Designing an antibody Fv against 5-oxoprolinase

The target is 5-oxoprolinase from Sphingobacterium, possibly a single domain of it: MSTILHLSTHLQEQFNNYSIPELITFNNDIVESDGWGTTRSTFRNAILKALAKKGIDLSPIISKEDGFSSIQIVKVRLENNALVPLRVLSNA

The starting Fv, with VH and VL each numbered sequentially: VH: EVQLVESGGGLVQPGGSLRLSCAASGFTFSDSWMHWVRQAPGKGLEWVASIDPSDGGTSYADSVKGRFTISADTSKNTAYLQMNSLRAEDTAVYYCARSRSLLDSDPFAEYFAYWGQGTLVTVSS VL: DIQMTQSPSSLSASVGDRVTITCRASQSILNALAWYQQKPGSAPSLLIYSASNLASGVPSRFSGSRSGTDFTLTISSLQPEDFATYYCQQGRRFVRITFGQGTKVEIK

All structures and binding effects here are computed estimates that experiments have yet to confirm.

1. Q: VH G57 grazes target R40, VH P107 rests on target L11, Q14 and F43, and VL F94 sits against target D29, I30, R40 and F43. What does VH G57Q + VH P107Y + VL F94V do? A: It is far inferior by the score, with no reliable pose, so the starting design remains the template. Enlarging one packed side chain while shrinking another may spoil the fit.

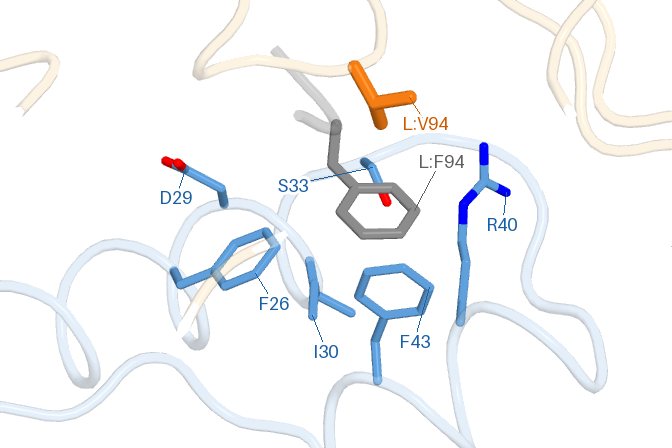
VL F94V on the template's pose near target D29, I30, R40 and F43, with the old side chain gray, the new orange and the target blue. Throughout, dashed lines are the polar contacts of just the one model drawn; the text follows the consensus of the predictions, so the two can differ.

2. Q: VH W33 has no lasting target contact, while VL L30 lies on target Y18 and E22. How does VH W33A + VL L30T fare? A: The modelled interface deteriorates, and its pose is uncertain. Threonine offers less nonpolar surface, and the tryptophan may support neighboring loops.

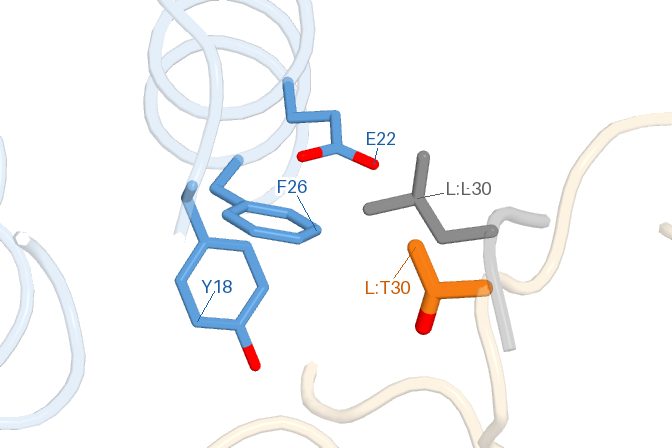
VL L30T beside target Y18, E22 and F26.

3. Q: What about VH T58H + VL L30K, where the threonine brushes target D34 and R40 and the leucine meets target Y18 and E22? A: The variant is inferior by the score. VH H58 makes a backbone hydrogen bond to target R40, while VL K30 keeps leucine's contacts, forms a salt bridge with target E22 and bonds to the target N17 backbone. These polar gains may not repay the cost of shedding water.

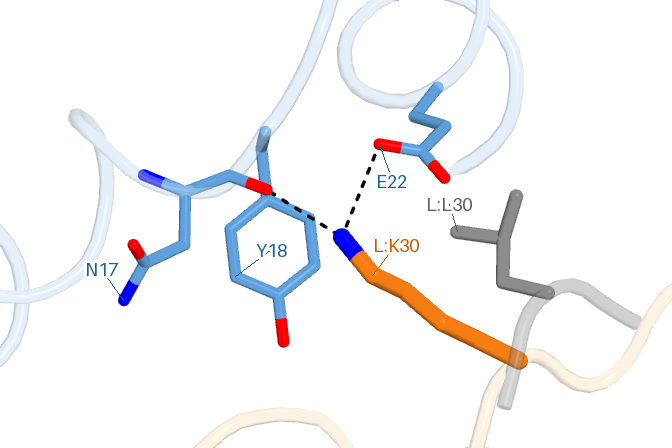
VL L30K with target N17, Y18 and E22.

4. Q: VH S54 and D106 hydrogen-bond to target T39 and Y18 respectively, and VL R92 forms a salt bridge with target D29. What follows from VH S54Y + VH D106W + VL R92H? A: The modelled interface deteriorates sharply, leaving no trustworthy pose. Bulky rings may crowd these polar sites, and mostly neutral histidine is a poor substitute for arginine's charge.

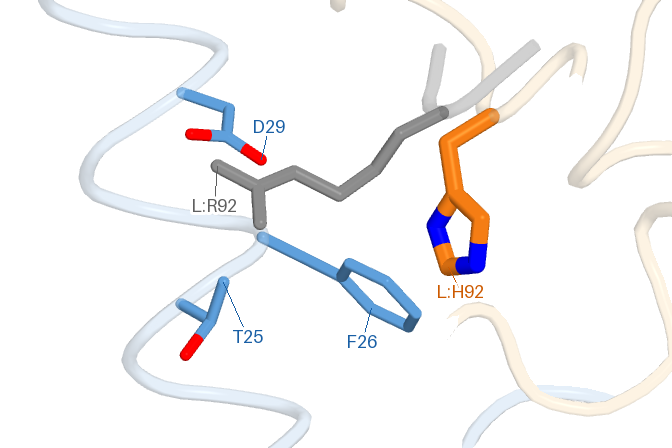
VL R92H near target T25, F26 and D29.

5. Q: VH F108, in CDR-H3, leans on target Y18 and F26. How does VH F108M compare? A: It is superior by the score and becomes the template. Methionine contacts target F15, F26 and F43, suggesting that a flexible chain fits among these rings better than a rigid one. VH L102 and L103 also gain contacts with target H10, and VH D55 bonds to target T39.

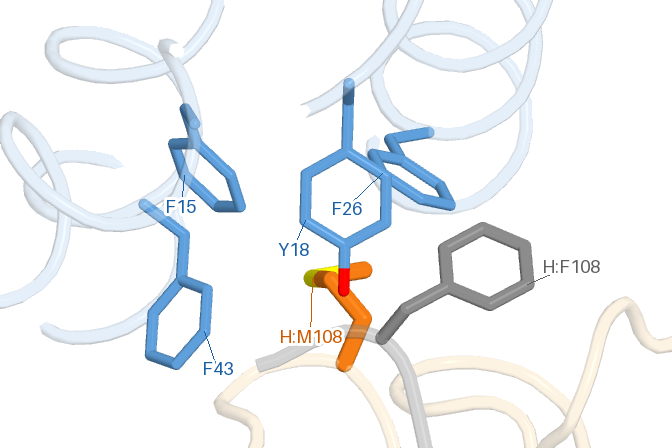
VH F108M among target F15, Y18, F26 and F43.

6. Q: VH L103 touches target H6, L7 and H10, VH A109 has no regular partner, and VL L30 now meets target E22 and F26. What comes of VH L103F + VH A109G + VL L30F? A: The modelled interface improves, and all three replacements enter the template. VH F103 adds target T3 and a backbone bond to target H10, VL F30 adds target T25, and VH G109 makes no steady contact. The larger rings plausibly cover more helical surface, though no replacement is tested alone.

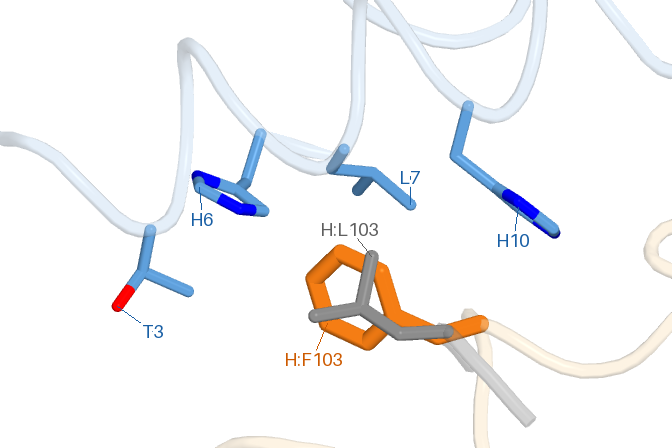
VH L103F against target T3, H6, L7 and H10.

7. Q: VL R96 has no persistent contact with the target. Does VL R96K matter? A: The score is essentially unchanged, so arginine stays. Lysine keeps the charge and likewise finds no steady partner.

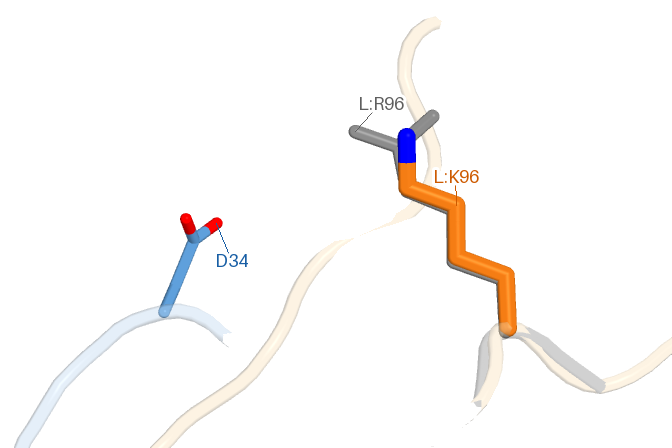
VL R96K near target D34.

8. Q: VH S105 skims target Q14, VL R92 pairs with target D29, and VL F94 lies by target I30 and F43. What happens with VH S105N + VL R92N + VL F94R? A: This variant is far inferior by the score and has no dependable pose. Likely costs are removing target D29's charged partner and putting a positive charge into a partly nonpolar site beside target R40.

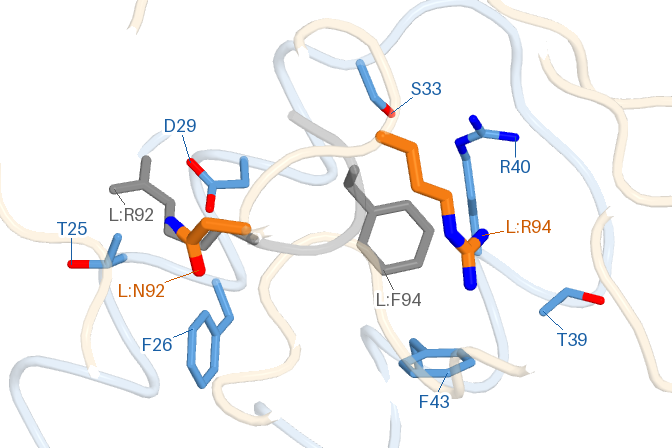
VL F94R + VL R92N on the template's pose near target D29, R40 and F43.

9. Q: VH G57 grazes target R40, VH P107 contacts target L11 and Q14, and VL R92 pairs with target D29. How does VH G57V + VH P107T + VL R92K do? A: The modelled interface deteriorates greatly. VL K92 keeps the salt bridge, VH V57 meets target G35, and VH T107 shifts to target H10 and L11. The VH K65 salt bridge to target D34 disappears, although VL R96 gains one. Replacing glycine and proline may reshape both VH loops.

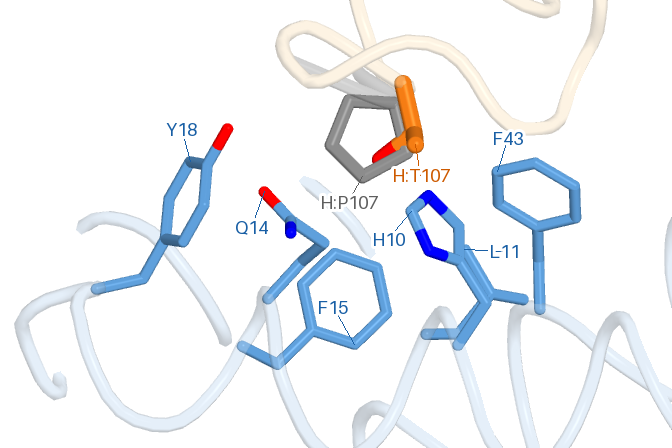
VH P107T near target H10, L11 and Q14.

10. Q: With VH P107 on target L11 and Q14, and VL F30 on target E22, T25 and F26, what is the effect of VH P107N + VL F30L? A: By the score it is far inferior, and no pose is convincing. Leucine was workable at VL 30 earlier, so suspicion falls more on exchanging proline's rigid ring for a polar amide.

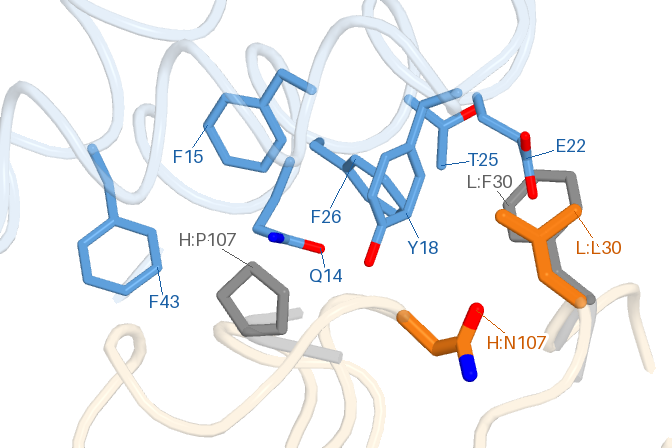
VH P107N + VL F30L on the template's pose near target Q14, E22, T25 and F26.

11. Q: VH F103 spans target T3, H6, L7 and H10, VH S105 skims target Q14, and VL F30 covers target E22, T25 and F26. What does VH F103H + VH S105Y + VL F30H yield? A: The modelled interface deteriorates markedly. VH H103 retains only target L7 and the backbone bond to target H10, VH Y105 adds nothing, and VL H30 trades target T25 and F26 for Y18 and a bond to E22. Smaller, polar rings seem to cover these surfaces poorly.

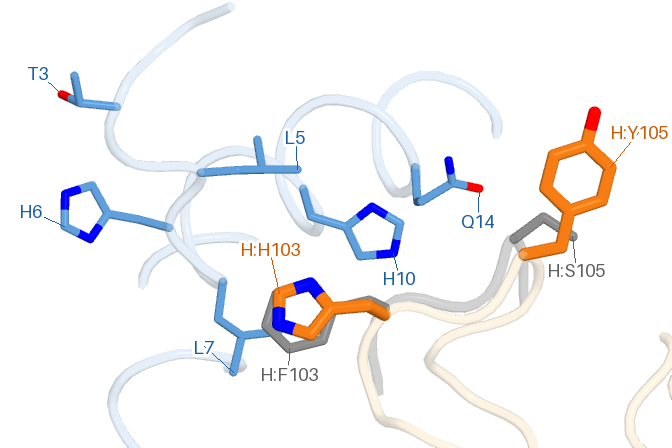
VH F103H + VH S105Y along target T3, H6, L7, H10 and Q14.

12. Q: VH D106 bonds to target Y18, VL R92 pairs with target D29, and VL R96 lacks a steady partner. How does VH D106T + VL R92K + VL R96K compare? A: It is about level by the score, and the template stands. VL K92 preserves the salt bridge, VL K96 stays unpaired, and VH T106 only brushes target Y18, so that hydrogen bond looks dispensable.

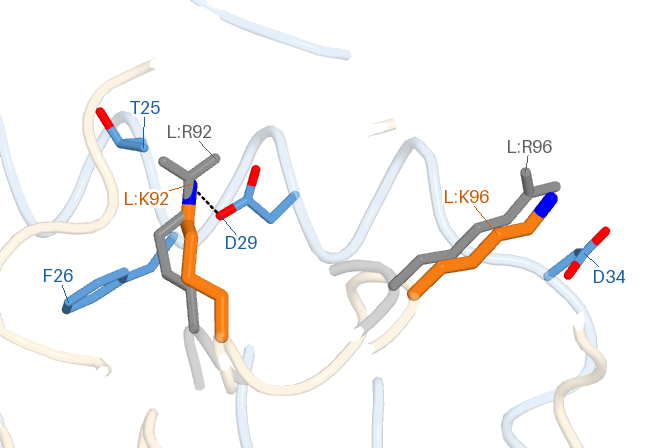
VL R92K + VL R96K near target D29 and D34.

13. Q: Neither VH S99 nor VL I97 steadily touches the target. What does VH S99E + VL I97P bring? A: The modelled interface improves, making this the template. Neither new residue makes steady contact, but VH W33 gains target T39, VH P107 gains target F15, and VH T58 bonds backbone to backbone with target G35. The effect is presumably indirect, perhaps through loop shape.

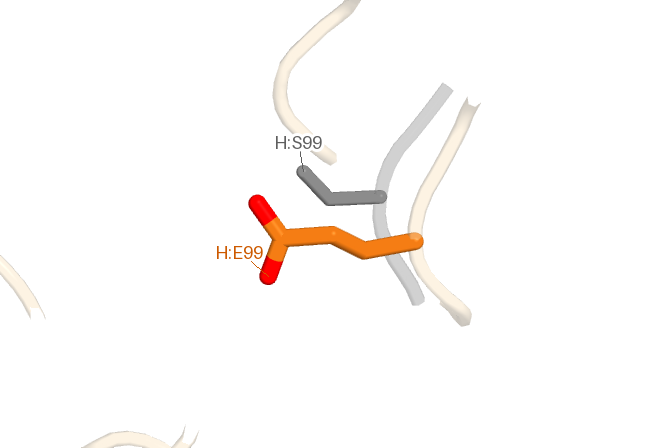
VH S99E, with no target residue close enough to draw.

14. Q: VH S59 brushes target D34, VH S105 now has no regular contact, and VH P107 nestles against target L11, Q14, F15 and F43. What about VH S59R + VH S105Q + VH P107D? A: The variant is inferior by the score. VH R59 approaches the like-charged target R40, while VH Q105 and D107 make only glancing contacts. Repulsion and lost nonpolar packing could both contribute.

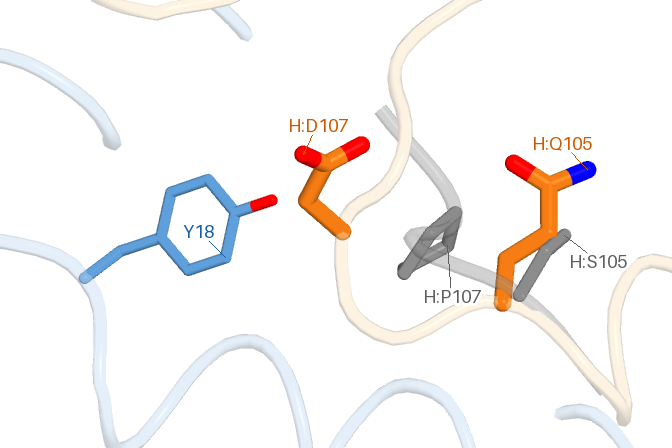
VH P107D + VH S105Q near target Y18, with the template laid onto the variant's pose.

15. Q: VH D55 touches target G37 and hydrogen-bonds to target T38 and T39, while VL F94 contacts target D29, I30, R40 and F43. How does VH D55L + VL F94N perform? A: The modelled interface deteriorates. Leucine finds no steady contact, and VH D52 and S54 also lose their bonds to target T39. Asparagine bonds to target R40 but loses F43, which probably cannot offset the broken polar network.

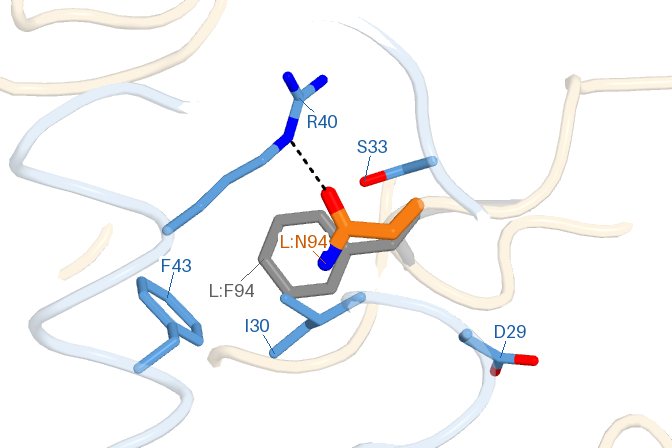
VL F94N near target D29, I30, R40 and F43.

16. Q: VH F103 covers target T3, H6, L7 and H10, VH D106 bonds to target Y18, and VH M108 sits among target F15, Y18, F26 and F43. What results from VH F103S + VH D106F + VH M108F? A: It is inferior by the score. VH S103 loses target T3 and L7, VH F106 finds no partner, and VH F108 gives up target F15 and F43 while gaining E22. This fits the earlier preference for methionine, though the other replacements may share the cost.

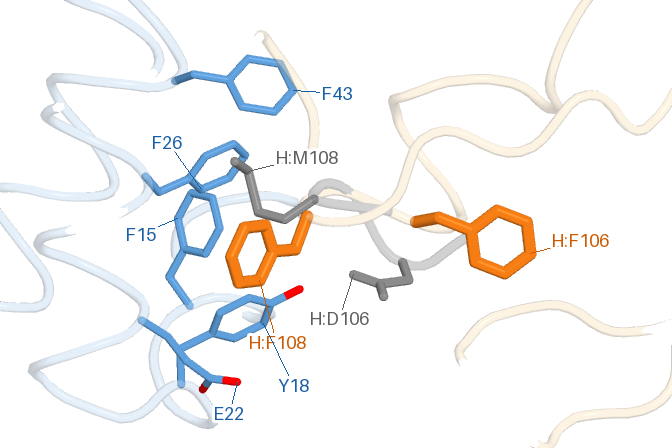
VH M108F + VH D106F near target F15, Y18, E22, F26 and F43.

17. Q: VH T58 bonds to the target G35 backbone, VH D106 bonds to target Y18, and VL F94 contacts target D29, I30, R40 and F43. Where does VH T58V + VH D106E + VL F94L lead? A: The modelled interface deteriorates severely. Both hydrogen bonds vanish, as does a salt bridge from VL R96 to target D34, and VL L94 reaches only target I30 and S33. Leucine apparently cannot span the site as the ring does.

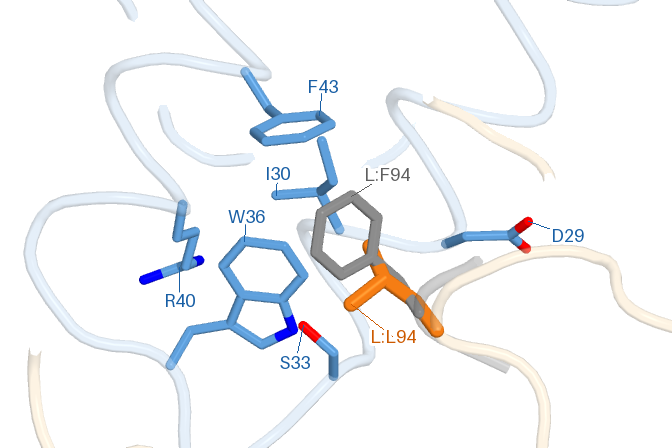
VL F94L near target I30, S33, R40 and F43.

18. Q: VH D52 bonds to target T39, VH G57 grazes target G35, and VH L102 rests on target L7 and F43. What does VH D52N + VH G57N + VH L102Y change? A: The score holds about steady, and the template is kept. VH N52 and Y102 preserve their predecessors' contacts. VH N57 gains a bond to target R40, perhaps offset by the bonds that VH T58 and D106 lose.

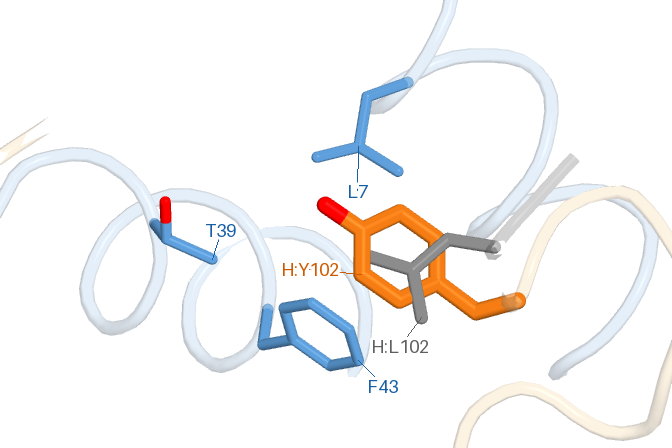
VH L102Y near target L7, T39 and F43.

The best design is variant 13, carrying VH S99E + L103F + F108M + A109G and VL L30F + I97P. It is far superior to the start by the score, with moderate confidence in its predicted interface.

Its sequence is: VH: EVQLVESGGGLVQPGGSLRLSCAASGFTFSDSWMHWVRQAPGKGLEWVASIDPSDGGTSYADSVKGRFTISADTSKNTAYLQMNSLRAEDTAVYYCARERSLFDSDPMGEYFAYWGQGTLVTVSS VL: DIQMTQSPSSLSASVGDRVTITCRASQSIFNALAWYQQKPGSAPSLLIYSASNLASGVPSRFSGSRSGTDFTLTISSLQPEDFATYYCQQGRRFVRPTFGQGTKVEIK

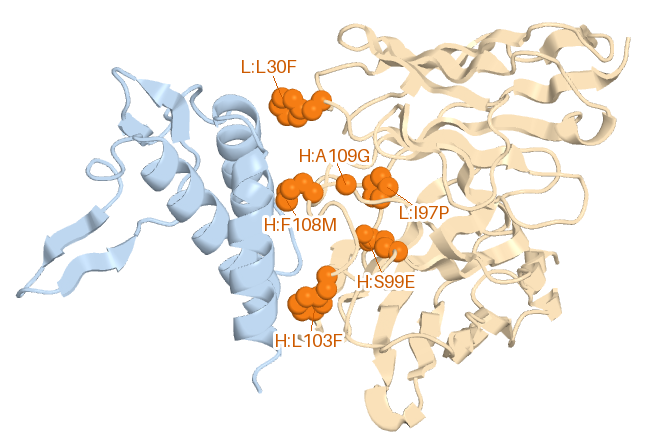
The final complex, with the target pale blue, the binder pale orange and the changed side chains as orange spheres.

The predictions favor nonpolar coverage of the target's helices: flexible methionine at VH 108 among target F15, Y18, F26 and F43, proline at VH 107, and leucine or tyrosine at VH 102. They also favor phenylalanine at VH 103 along target T3 to H10, at VL 30 over target E22 to F26, and at VL 94 between target I30 and F43. Only the methionine's benefit is isolated, so the other preferences are inferred from combined replacements.

Around this core, the models favor small hydrogen-bonding residues at VH 52, 54 and 55 for target T39, arginine or lysine at VL 92 for target D29, and positive charges at VH 65 and VL 96 for target D34. They argue against shrinking the phenylalanines or making them polar, replacing VH P107, and adding positive charge beside target R40.